# Side-chain changes in a nanobody against a Runella LytTR-type domain

The target is an HTH LytTR-type domain-containing protein from Runella.

Target sequence: MNTFPSPPSTLSILRNKIRVPLSSIVRLEADKNYTYIILNDGRRLMTSRNLGSYQTELPESFVRVNKGCFLNLYYLNRRQGRQLLLSDGSVIPLARRKIKLLKSLSSSFV

Starting nanobody (numbered sequentially along the chain): EVQLVESGGGLVQAGGSLRLSCVASGIGAKLLDMAWYRQPPGNERDWVATIRVRTIKYADSVKGRFTVSRDNAKNTLYLQMNSLEPEDTATYYCWDAFREIWGQGTLVTVSS

Computed backbone of the complex, before any changes:
């Protein structure tokens, strides 16, 4: 069978008790040992996992743009230098070492 | 809300080429995690190709003949189909894996 596994459409938290649609997530932000999941409606969900532990659960559309943030590229409007302007009006810093990475990903939107 | 509309299907001779398009519409439409499927007459929908931010994968039956690509400035996903054979006859669908939505399909008929 020639199939490619579909990526998950939700992020599971609280030991799979709560499923959050990935399309509703703007970004994940670190706060010490916790992670905030920032939703497109302005809500913030707190989890007891550190940010890095989500890397294997997130699809490729989520990119680590600095040490404290995974950004959902679906919500990136534009980059101005090291500032990322999001569709919800937020401005997120881009780590200097991530500039080349994001440039290569942004060119795939042209 | 995002909608997907495929186009570019039609009748083509065996050995020929055809380029399918899938245009996304709606506020905030972006084509990042996408796939092409096809449904041959009387059969189930089969996976053809997947394109993600960095990953591109193809079904064995189309490797080397089909190429998936996208142009996010135009909100368009493409499927370039070369060296077509009658077994490629199907309705082709694009699929947004992140939002879990399908297009309405475009028919490709390959004649000998």
């Amino acid at each position: 069978m020639n199939t490619f596994p579909s990526p998950p459409s939700t992020l599971s938290i609280l030991r799979n008790k709560i499923r959050v649609p990935l399309s509703s997530i703007v970004r994940l932000e670190a706060d010490k040992n916790y992670t905030y999941i920032i939703l497109n409606d302005g809500r913030r969900l707190m989890t007891s996992r550190n940010l890095g532990s989500y890397q294997t659960e997130l699809p490729e559309s989520f990119v680590r743009v600095n040490k404290g943030c995974f950004l959902n590229l679906y919500y990136l409007n534009r980059r101005q230098g090291r500032q990322l302007l999001l569709s919800d009006g937020s401005v997120i810093p881009l780590a200097r070492r991530k500039i080349k990475l994001l440039k290569s990903l942004s060119s795939s939107f042209v | 809300e995002v909608q997907l509309v495929e186009s570019g299907g039609g009748l083509v001779q065996a050995g020929g080429s055809l380029r399918l398009s899938c245009v996304a519409s709606g506020i905030g439409a972006k084509l990042l995690d996408m796939a092409w499927y096809r449904q041959p007459p009387g059969n189930e929908r089969d996976w053809v190709a997947t394109i993600r931010v960095r990953t591109i994968k193809y079904a064995d039956s189309v490797k080397g003949r089909f190429t998936v690509s996208r142009d996010n400035a135009k909100n368009t996903l493409y499927l370039q189909m070369n060296s077509l054979e009658p077994e490629d006859t199907a309705t082709y669908y694009c699929w947004d894996a992140f939002r879990e939505i399908w297009g309405q399909g475009t028919l490709v008929t390959v004649s000998s």

All structures and outcomes here are computational predictions, and none is measured in an assay.

## Round 1: Arg52→Gly and Ala97→Asn

The starting nanobody is the first reference. Its Arg52, in CDR2, packs against target Phe4, Pro7 and Glu60 and hydrogen-bonds to the target's Pro5 backbone. Ala97, in CDR3, rests on target Pro7.

The pair is computed to be neutral, and the reference stands. Gly52 only grazes target Glu60, Asn97 still meets Pro7, and nanobody Thr55 gains packing on Glu60. Arginine's many contacts appear dispensable, although the changes could offset each other.

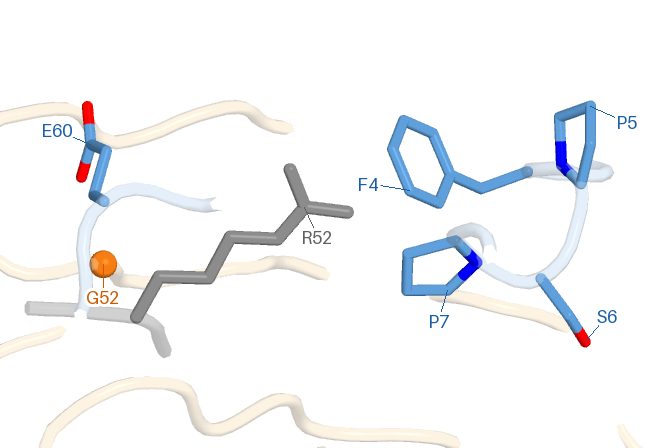
Arg52→Gly near target Phe4, Pro7 and Glu60, with the old side chain in gray, the new residue in orange and target residues in blue. Throughout, dashed lines are the polar contacts of just the one model drawn; the description keeps to bonds found in a majority of the models.

## Round 2: Arg52→Val and Arg54→Asn

Arg52 again starts against target Phe4, Pro7 and Glu60. Arg54, also in CDR2, packs on target Leu105 and hydrogen-bonds through its backbone to Glu60.

This combination is computed to be unfavorable and is dropped. The complex cannot be modelled reliably, so no contacts explain the result. Branched valine may suit the loop poorly, but its effect cannot be separated from that of Asn54.

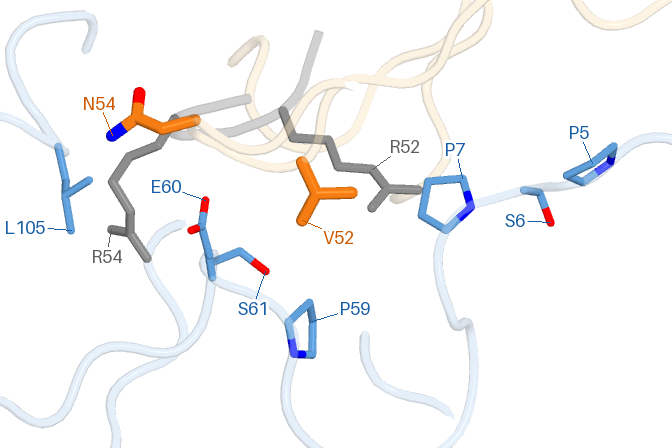
Arg52→Val and Arg54→Asn near target Pro7, Glu60 and Leu105.

## Round 3: Lys30→Asn and Arg54→Gln

Lys30, in CDR1, lies along target Tyr74 and hydrogen-bonds to its backbone. Arg54 contacts target Glu60 and Leu105.

The outcome is computed to be unfavorable, leaving the reference in place. The nanobody's position on the target becomes uncertain. Asparagine may be too short to replace lysine's hydrogen bond, though Gln54 could also contribute.

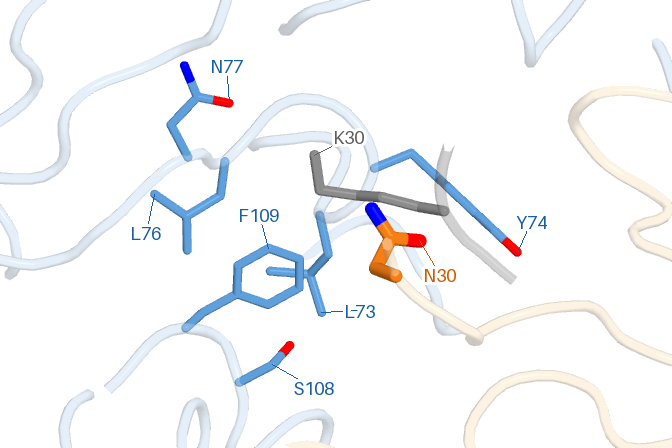
Lys30→Asn near target Tyr74, Leu76 and Asn77.

## Round 4: Asp33→Ile and Arg99→Trp

Asp33, in CDR1, makes a backbone hydrogen bond to target Tyr74, and Arg99, in CDR3, packs on the same tyrosine.

Together the changes are computed to be unfavorable, and neither is kept. No dependable arrangement of the complex emerges. Both put hydrophobic bulk in place of a charged side chain, and either might disturb the fit around Tyr74.

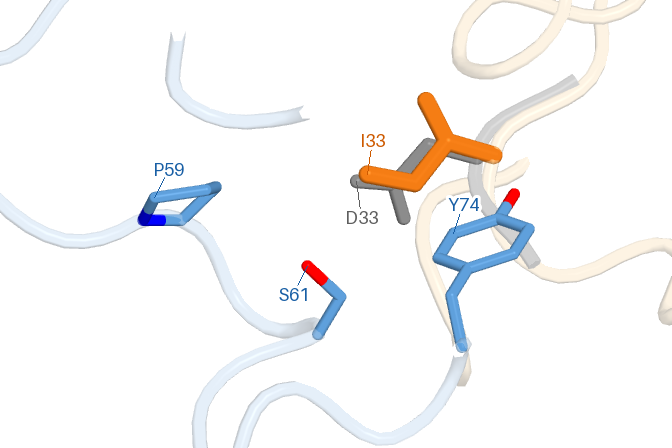
Asp33→Ile near target Pro59, Ser61 and Tyr74.

## Round 5: Arg54→Tyr and Phe98→Leu

Arg54 touches target Glu60 and Leu105, while Phe98, in CDR3, packs on target Ser23 and Tyr74.

The pair is computed to be favorable and becomes the reference. Tyr54 keeps the backbone bond to Glu60 and packs on target Glu60 and Leu101. Leu98 adds target Leu22 to its predecessor's contacts, and nanobody Lys30 gains a hydrogen bond to the target's Leu76 backbone. Leucine may settle between the helical segments more easily than a rigid ring does, but the credit cannot be divided.

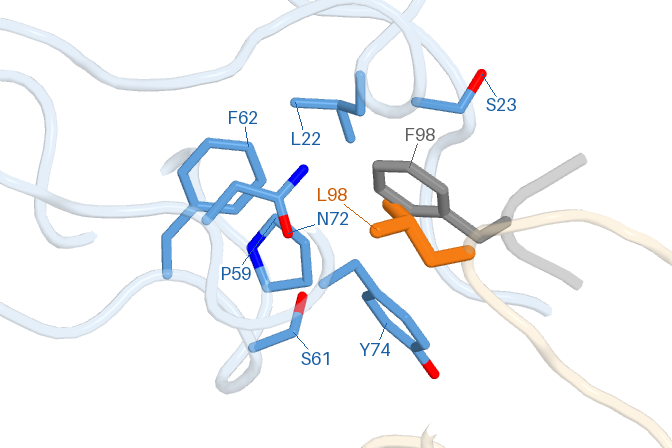
Phe98→Leu near target Leu22, Ser23 and Tyr74.

## Round 6: Asp96→Thr

In the new reference, Asp96 of CDR3 hydrogen-bonds to target Tyr74 and packs against it.

Threonine is computed to be neutral and is not adopted. It makes only marginal contact with Tyr74, and nanobody Arg99 also leaves that ring. Meanwhile nanobody Trp47 gains a main-chain hydrogen bond to target Asn2, and Thr50 packs on target Phe4. These gains may balance the losses.

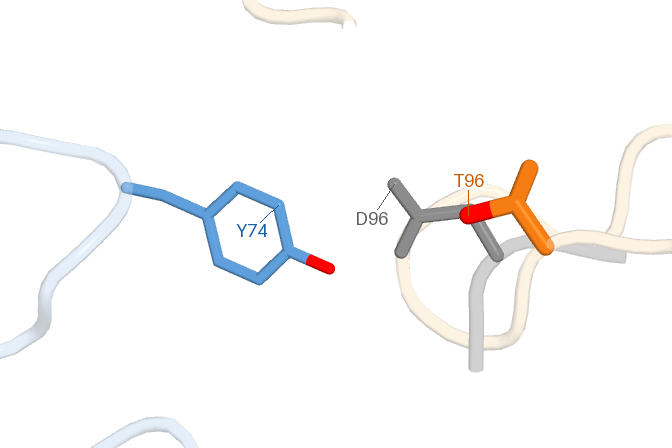
Asp96→Thr beside target Tyr74.

## Round 7: Lys30→Leu and Thr55→Lys

Lys30 hydrogen-bonds to the backbone of target Tyr74 and Leu76 and packs on Tyr74 and Phe109. Thr55, in CDR2, bonds to target Glu60 through both backbone and side chain.

The changes are computed to be strongly unfavorable and are discarded. The predicted complex is unreliable. Leucine's side chain cannot donate hydrogen bonds, and lysine, although opposite in charge to Glu60, may not reproduce threonine's close fit. Either loss could be responsible.

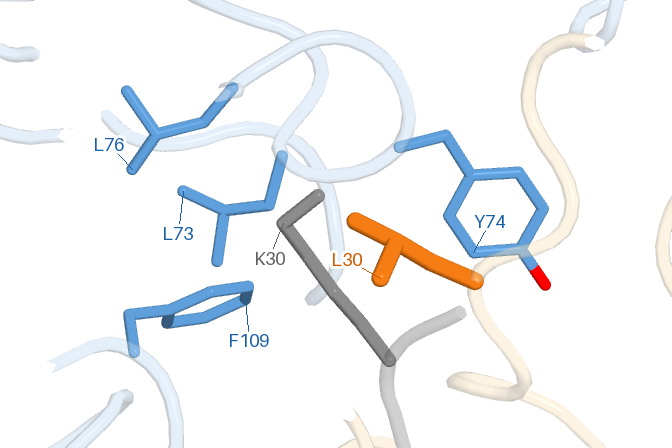
Lys30→Leu near target Tyr74, Leu76 and Phe109.

## Round 8: Arg52→Lys and Tyr54→Arg

Arg52 now packs on target Phe4 and Glu60, and Tyr54 on target Glu60 and Leu101.

The result is computed to be unfavorable, so the reference holds. Lys52 touches only Glu60, while Arg54 keeps the backbone bond but shifts its packing to target Leu105. Nanobody Lys30 and Asp33 both lose hydrogen bonds to target Tyr74, suggesting that changes in CDR2 can loosen CDR1.

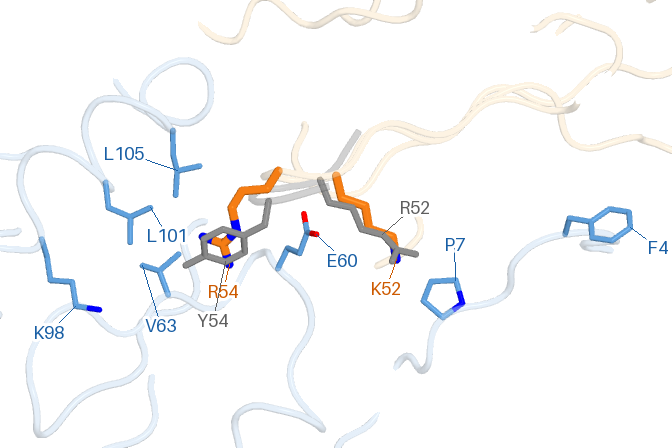
Tyr54→Arg and Arg52→Lys near target Phe4, Glu60, Leu101 and Leu105.

## Round 9: Leu32→Asp

Leu32, in CDR1, packs against target Ser61, Leu73 and Tyr74.

On its own, this change is computed to be strongly unfavorable, and it is rejected. The nanobody no longer has a well-defined placement. A short carboxylate probably cannot cover the nonpolar surface of Leu73 and Tyr74, and shedding its water there would be costly.

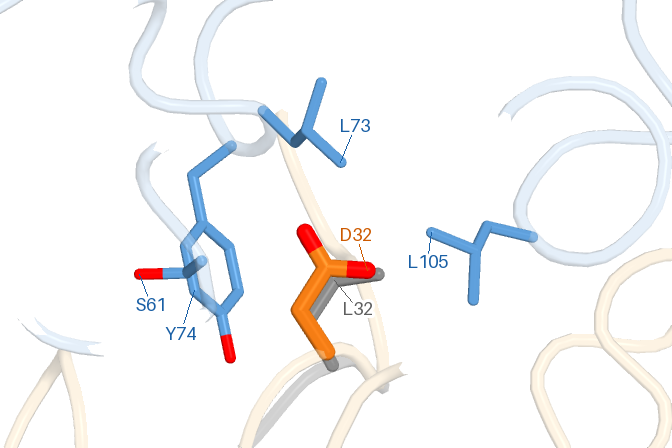
Leu32→Asp, laid onto the earlier design's pose, near target Ser61, Leu73 and Tyr74.

## Round 10: Thr50→Ile

Thr50, in CDR2, only brushes Phe4 in the target's N-terminal loop.

The change is computed to be neutral, and threonine stays. Ile50 does pack on Phe4, as suits a hydrophobic side chain, but this added contact seems too modest to matter.

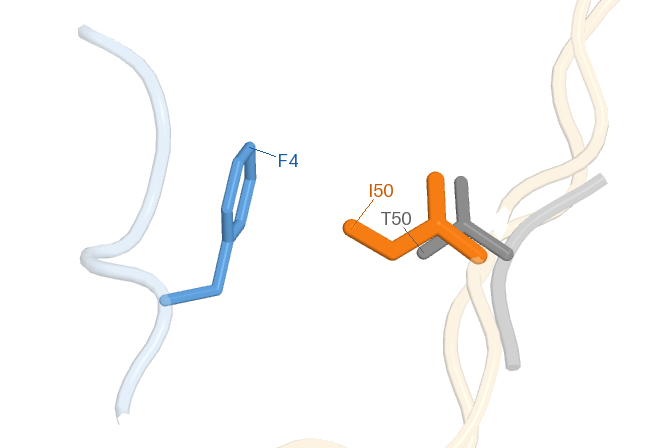
Thr50→Ile beside target Phe4.

## Round 11: Asp33→Thr

Asp33 contacts target Tyr74 through a backbone hydrogen bond.

Threonine here is computed to be strongly unfavorable and is not kept. No trustworthy complex is obtained, which loss of a side-chain contact does not explain. Threonine, like isoleucine in round 4, branches next to the backbone and may distort this part of CDR1.

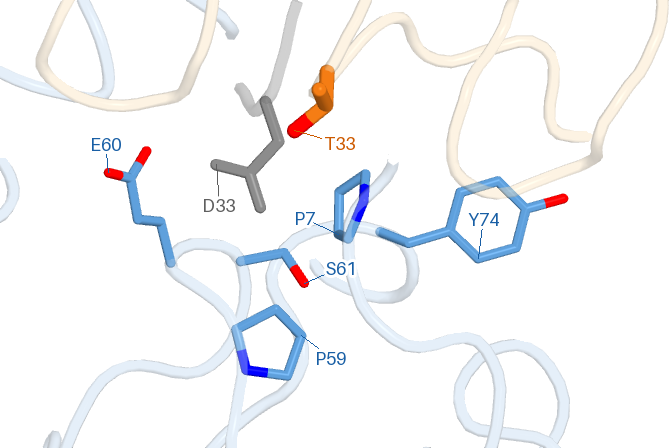
Asp33→Thr near target Glu60, Ser61 and Tyr74.

## Round 12: Arg52→Gly

Arg52 packs on target Phe4 and Glu60 in a reference that carries Tyr54 and Leu98.

The change is computed to be favorable, giving a new reference. Gly52 scarcely reaches Glu60, and nanobody framework residue Asn72 gains packing on target Ser106. The contacts explain little, but glycine may relieve crowding or let CDR2 bend more easily. The neutral result of round 1 could reflect Asn97 or the different background.

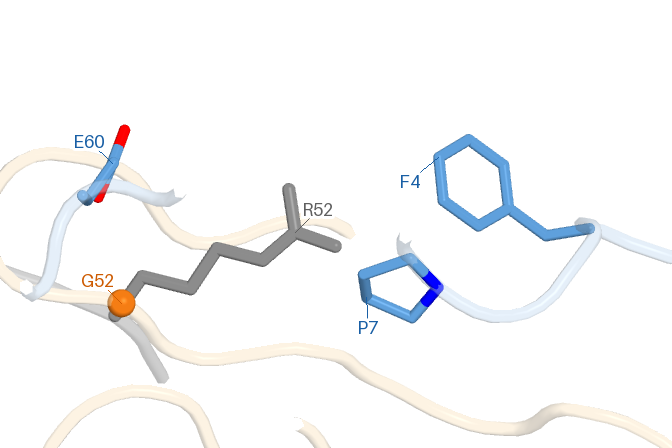
Arg52→Gly near target Phe4, Pro7 and Glu60.

## Round 13: Thr50→Phe and Glu100→Gln

Thr50 now has no consistent target contact. Glu100, in CDR3, hydrogen-bonds to target Ser9 and packs on it.

Computed to be favorable, both changes are carried forward. Phe50 packs on target Phe4, and Gln100 stays against Ser9 without the hydrogen bond. Nanobody Trp95 gains target Pro7, while Asp33 trades its bond to target Tyr74 for one to the Glu60 backbone. The new ring may fill space left by Arg52, although removing the charge at position 100 could also help.

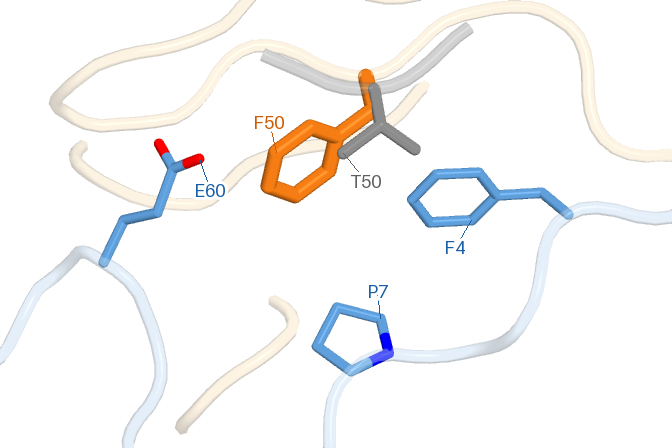
Thr50→Phe near target Phe4, Pro7 and Glu60.

## Round 14: Tyr54→Arg and Leu98→Phe

Tyr54 packs on target Glu60 and Leu101, and Leu98 on target Leu22, Ser23 and Tyr74.

Restoring the starting residues is computed to be strongly unfavorable, and the reference is retained. Arg54 keeps only its backbone bond to Glu60, and Phe98 loses Leu22. In CDR1, Asp33 swaps target Glu60 for Tyr74, and Leu32 leaves target Ser61. The poorer packing is consistent with round 5, again without separating the two positions.

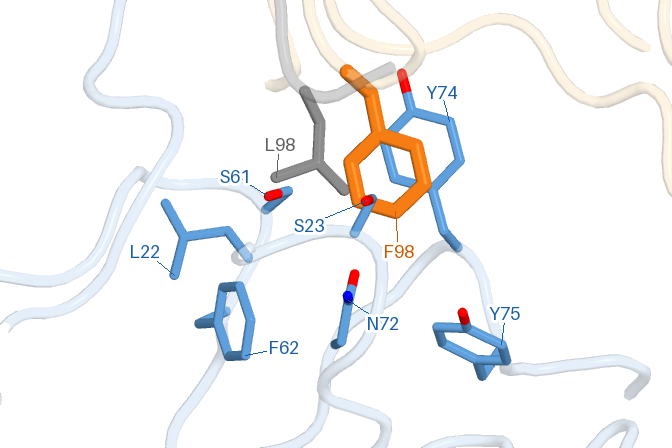
Leu98→Phe near target Leu22, Ser23 and Tyr74.

## Round 15: Leu32→Arg and Tyr54→Ala

Leu32 packs on target Ser61, Leu73 and Tyr74, with a backbone bond to Tyr74. Tyr54 contacts target Glu60 and Leu101.

This pair is computed to be favorable and takes over as the reference. Arg32 packs on target Leu73, Tyr74 and Phe109 and hydrogen-bonds to the Leu73 backbone. Unlike aspartate, arginine offers a long aliphatic stem and a hydrogen-bond donor at its tip, which may explain the fit. Ala54 retains its bond and packing to Glu60, so the tyrosine ring appears unnecessary here. Nanobody Lys30 moves to target Asn77, and Phe50 gains target Pro7. Neither change is tested alone.

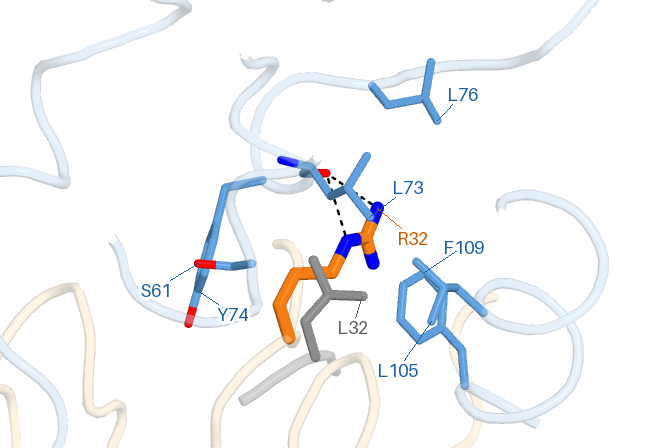
Leu32→Arg near target Leu73, Tyr74 and Phe109.

## Round 16: Phe50→Thr and Asp96→Tyr

Phe50 packs on target Phe4, Pro7 and Glu60. Asp96 hydrogen-bonds to target Tyr74 and lies against it.

The combination is computed to be strongly unfavorable and is set aside. The model of the complex becomes uncertain. Threonine served at position 50 in earlier references but may now leave a gap, and a bulky Tyr96 could crowd target Tyr74.

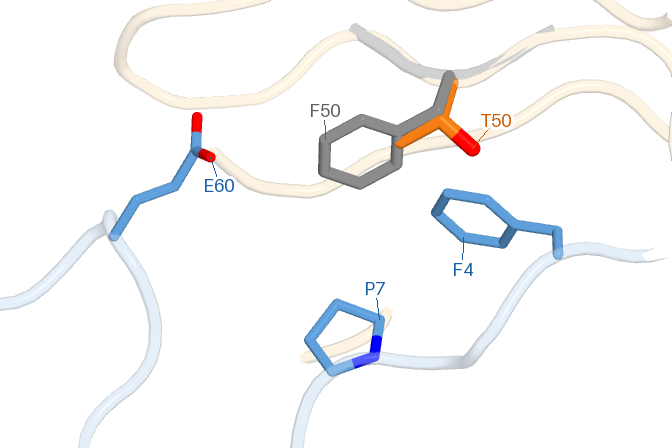
Phe50→Thr, laid onto the earlier design's pose, near target Phe4, Pro7 and Glu60.

## Round 17: Asp33→Glu and Arg99→Tyr

Asp33 hydrogen-bonds to the side chain and backbone of target Ser61, bonds through its own backbone to Tyr74, and sits near the like-charged Glu60. Arg99 packs on target Tyr74.

These changes are computed to be strongly unfavorable, and the reference is unchanged. Glu33 bonds to the backbone of target Glu60 and Ser61 but loses the Ser61 side-chain bond, while Tyr99 adds target Ser23. The contacts do not explain so large a drop. The longer acid may fit poorly beside Glu60, or the loss of arginine's charge may matter.

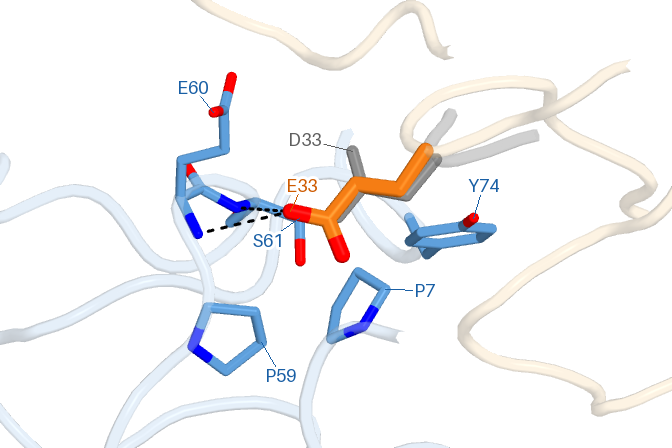
Asp33→Glu near target Glu60, Ser61 and Tyr74.

## Round 18: Phe50→Val and Gln100→Asn

Phe50 lies against target Phe4, Pro7 and Glu60, and Gln100 against target Ser9.

Shortening both side chains is computed to be strongly unfavorable, and neither change is adopted. No reliable placement is found. Phe50 is also removed in round 16, which suggests that its ring matters in this background, though each test includes a second change.

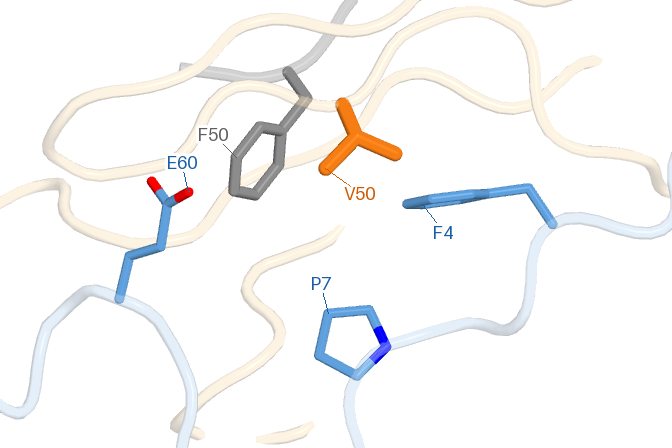
Phe50→Val near target Phe4, Pro7 and Glu60.

## The final design

The best design is the reference from round 15, carrying Leu32→Arg, Thr50→Phe, Arg52→Gly, Arg54→Ala, Phe98→Leu and Glu100→Gln. It is computed to be far more favorable than the start, and its interface is predicted with confidence.

Final sequence: EVQLVESGGGLVQAGGSLRLSCVASGIGAKLRDMAWYRQPPGNERDWVAFIGVATIKYADSVKGRFTVSRDNAKNTLYLQMNSLEPEDTATYYCWDALRQIWGQGTLVTVSS

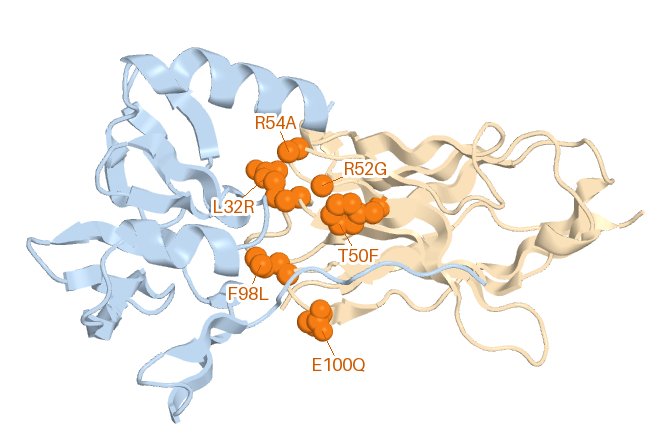
The whole final complex, with the target in pale blue, the nanobody in pale orange and side chains that differ from the start as orange spheres.

## What the predictions favor against this target

Target Tyr74 and its neighbors are met by nanobody Arg32, Asp33, Asp96, Leu98 and Arg99. The predictions favor a side chain with a nonpolar stem at position 32, leucine at 98 to reach target Leu22, and a long hydrogen-bond donor at 30. Aspartate fares best at 33, where it bonds to target Ser61.

Target Glu60 is held by the backbone of nanobody positions 53 to 55 and by the Thr55 side chain. Positive charge appears unnecessary here, since the best design has glycine at 52 and alanine at 54. Alongside Gly52, the predictions favor an aromatic ring at 50 against target Phe4 and Pro7, with nanobody Trp47, Trp95, Ala97 and Gln100 also lining the target's N-terminal loop.

The clearest changes to avoid, each tested alone, are aspartate at 32 and threonine at 33. Paired changes also argue against shrinking Phe50, replacing Lys30 or Thr55, restoring Arg54, and placing aromatic rings at 96 or 99.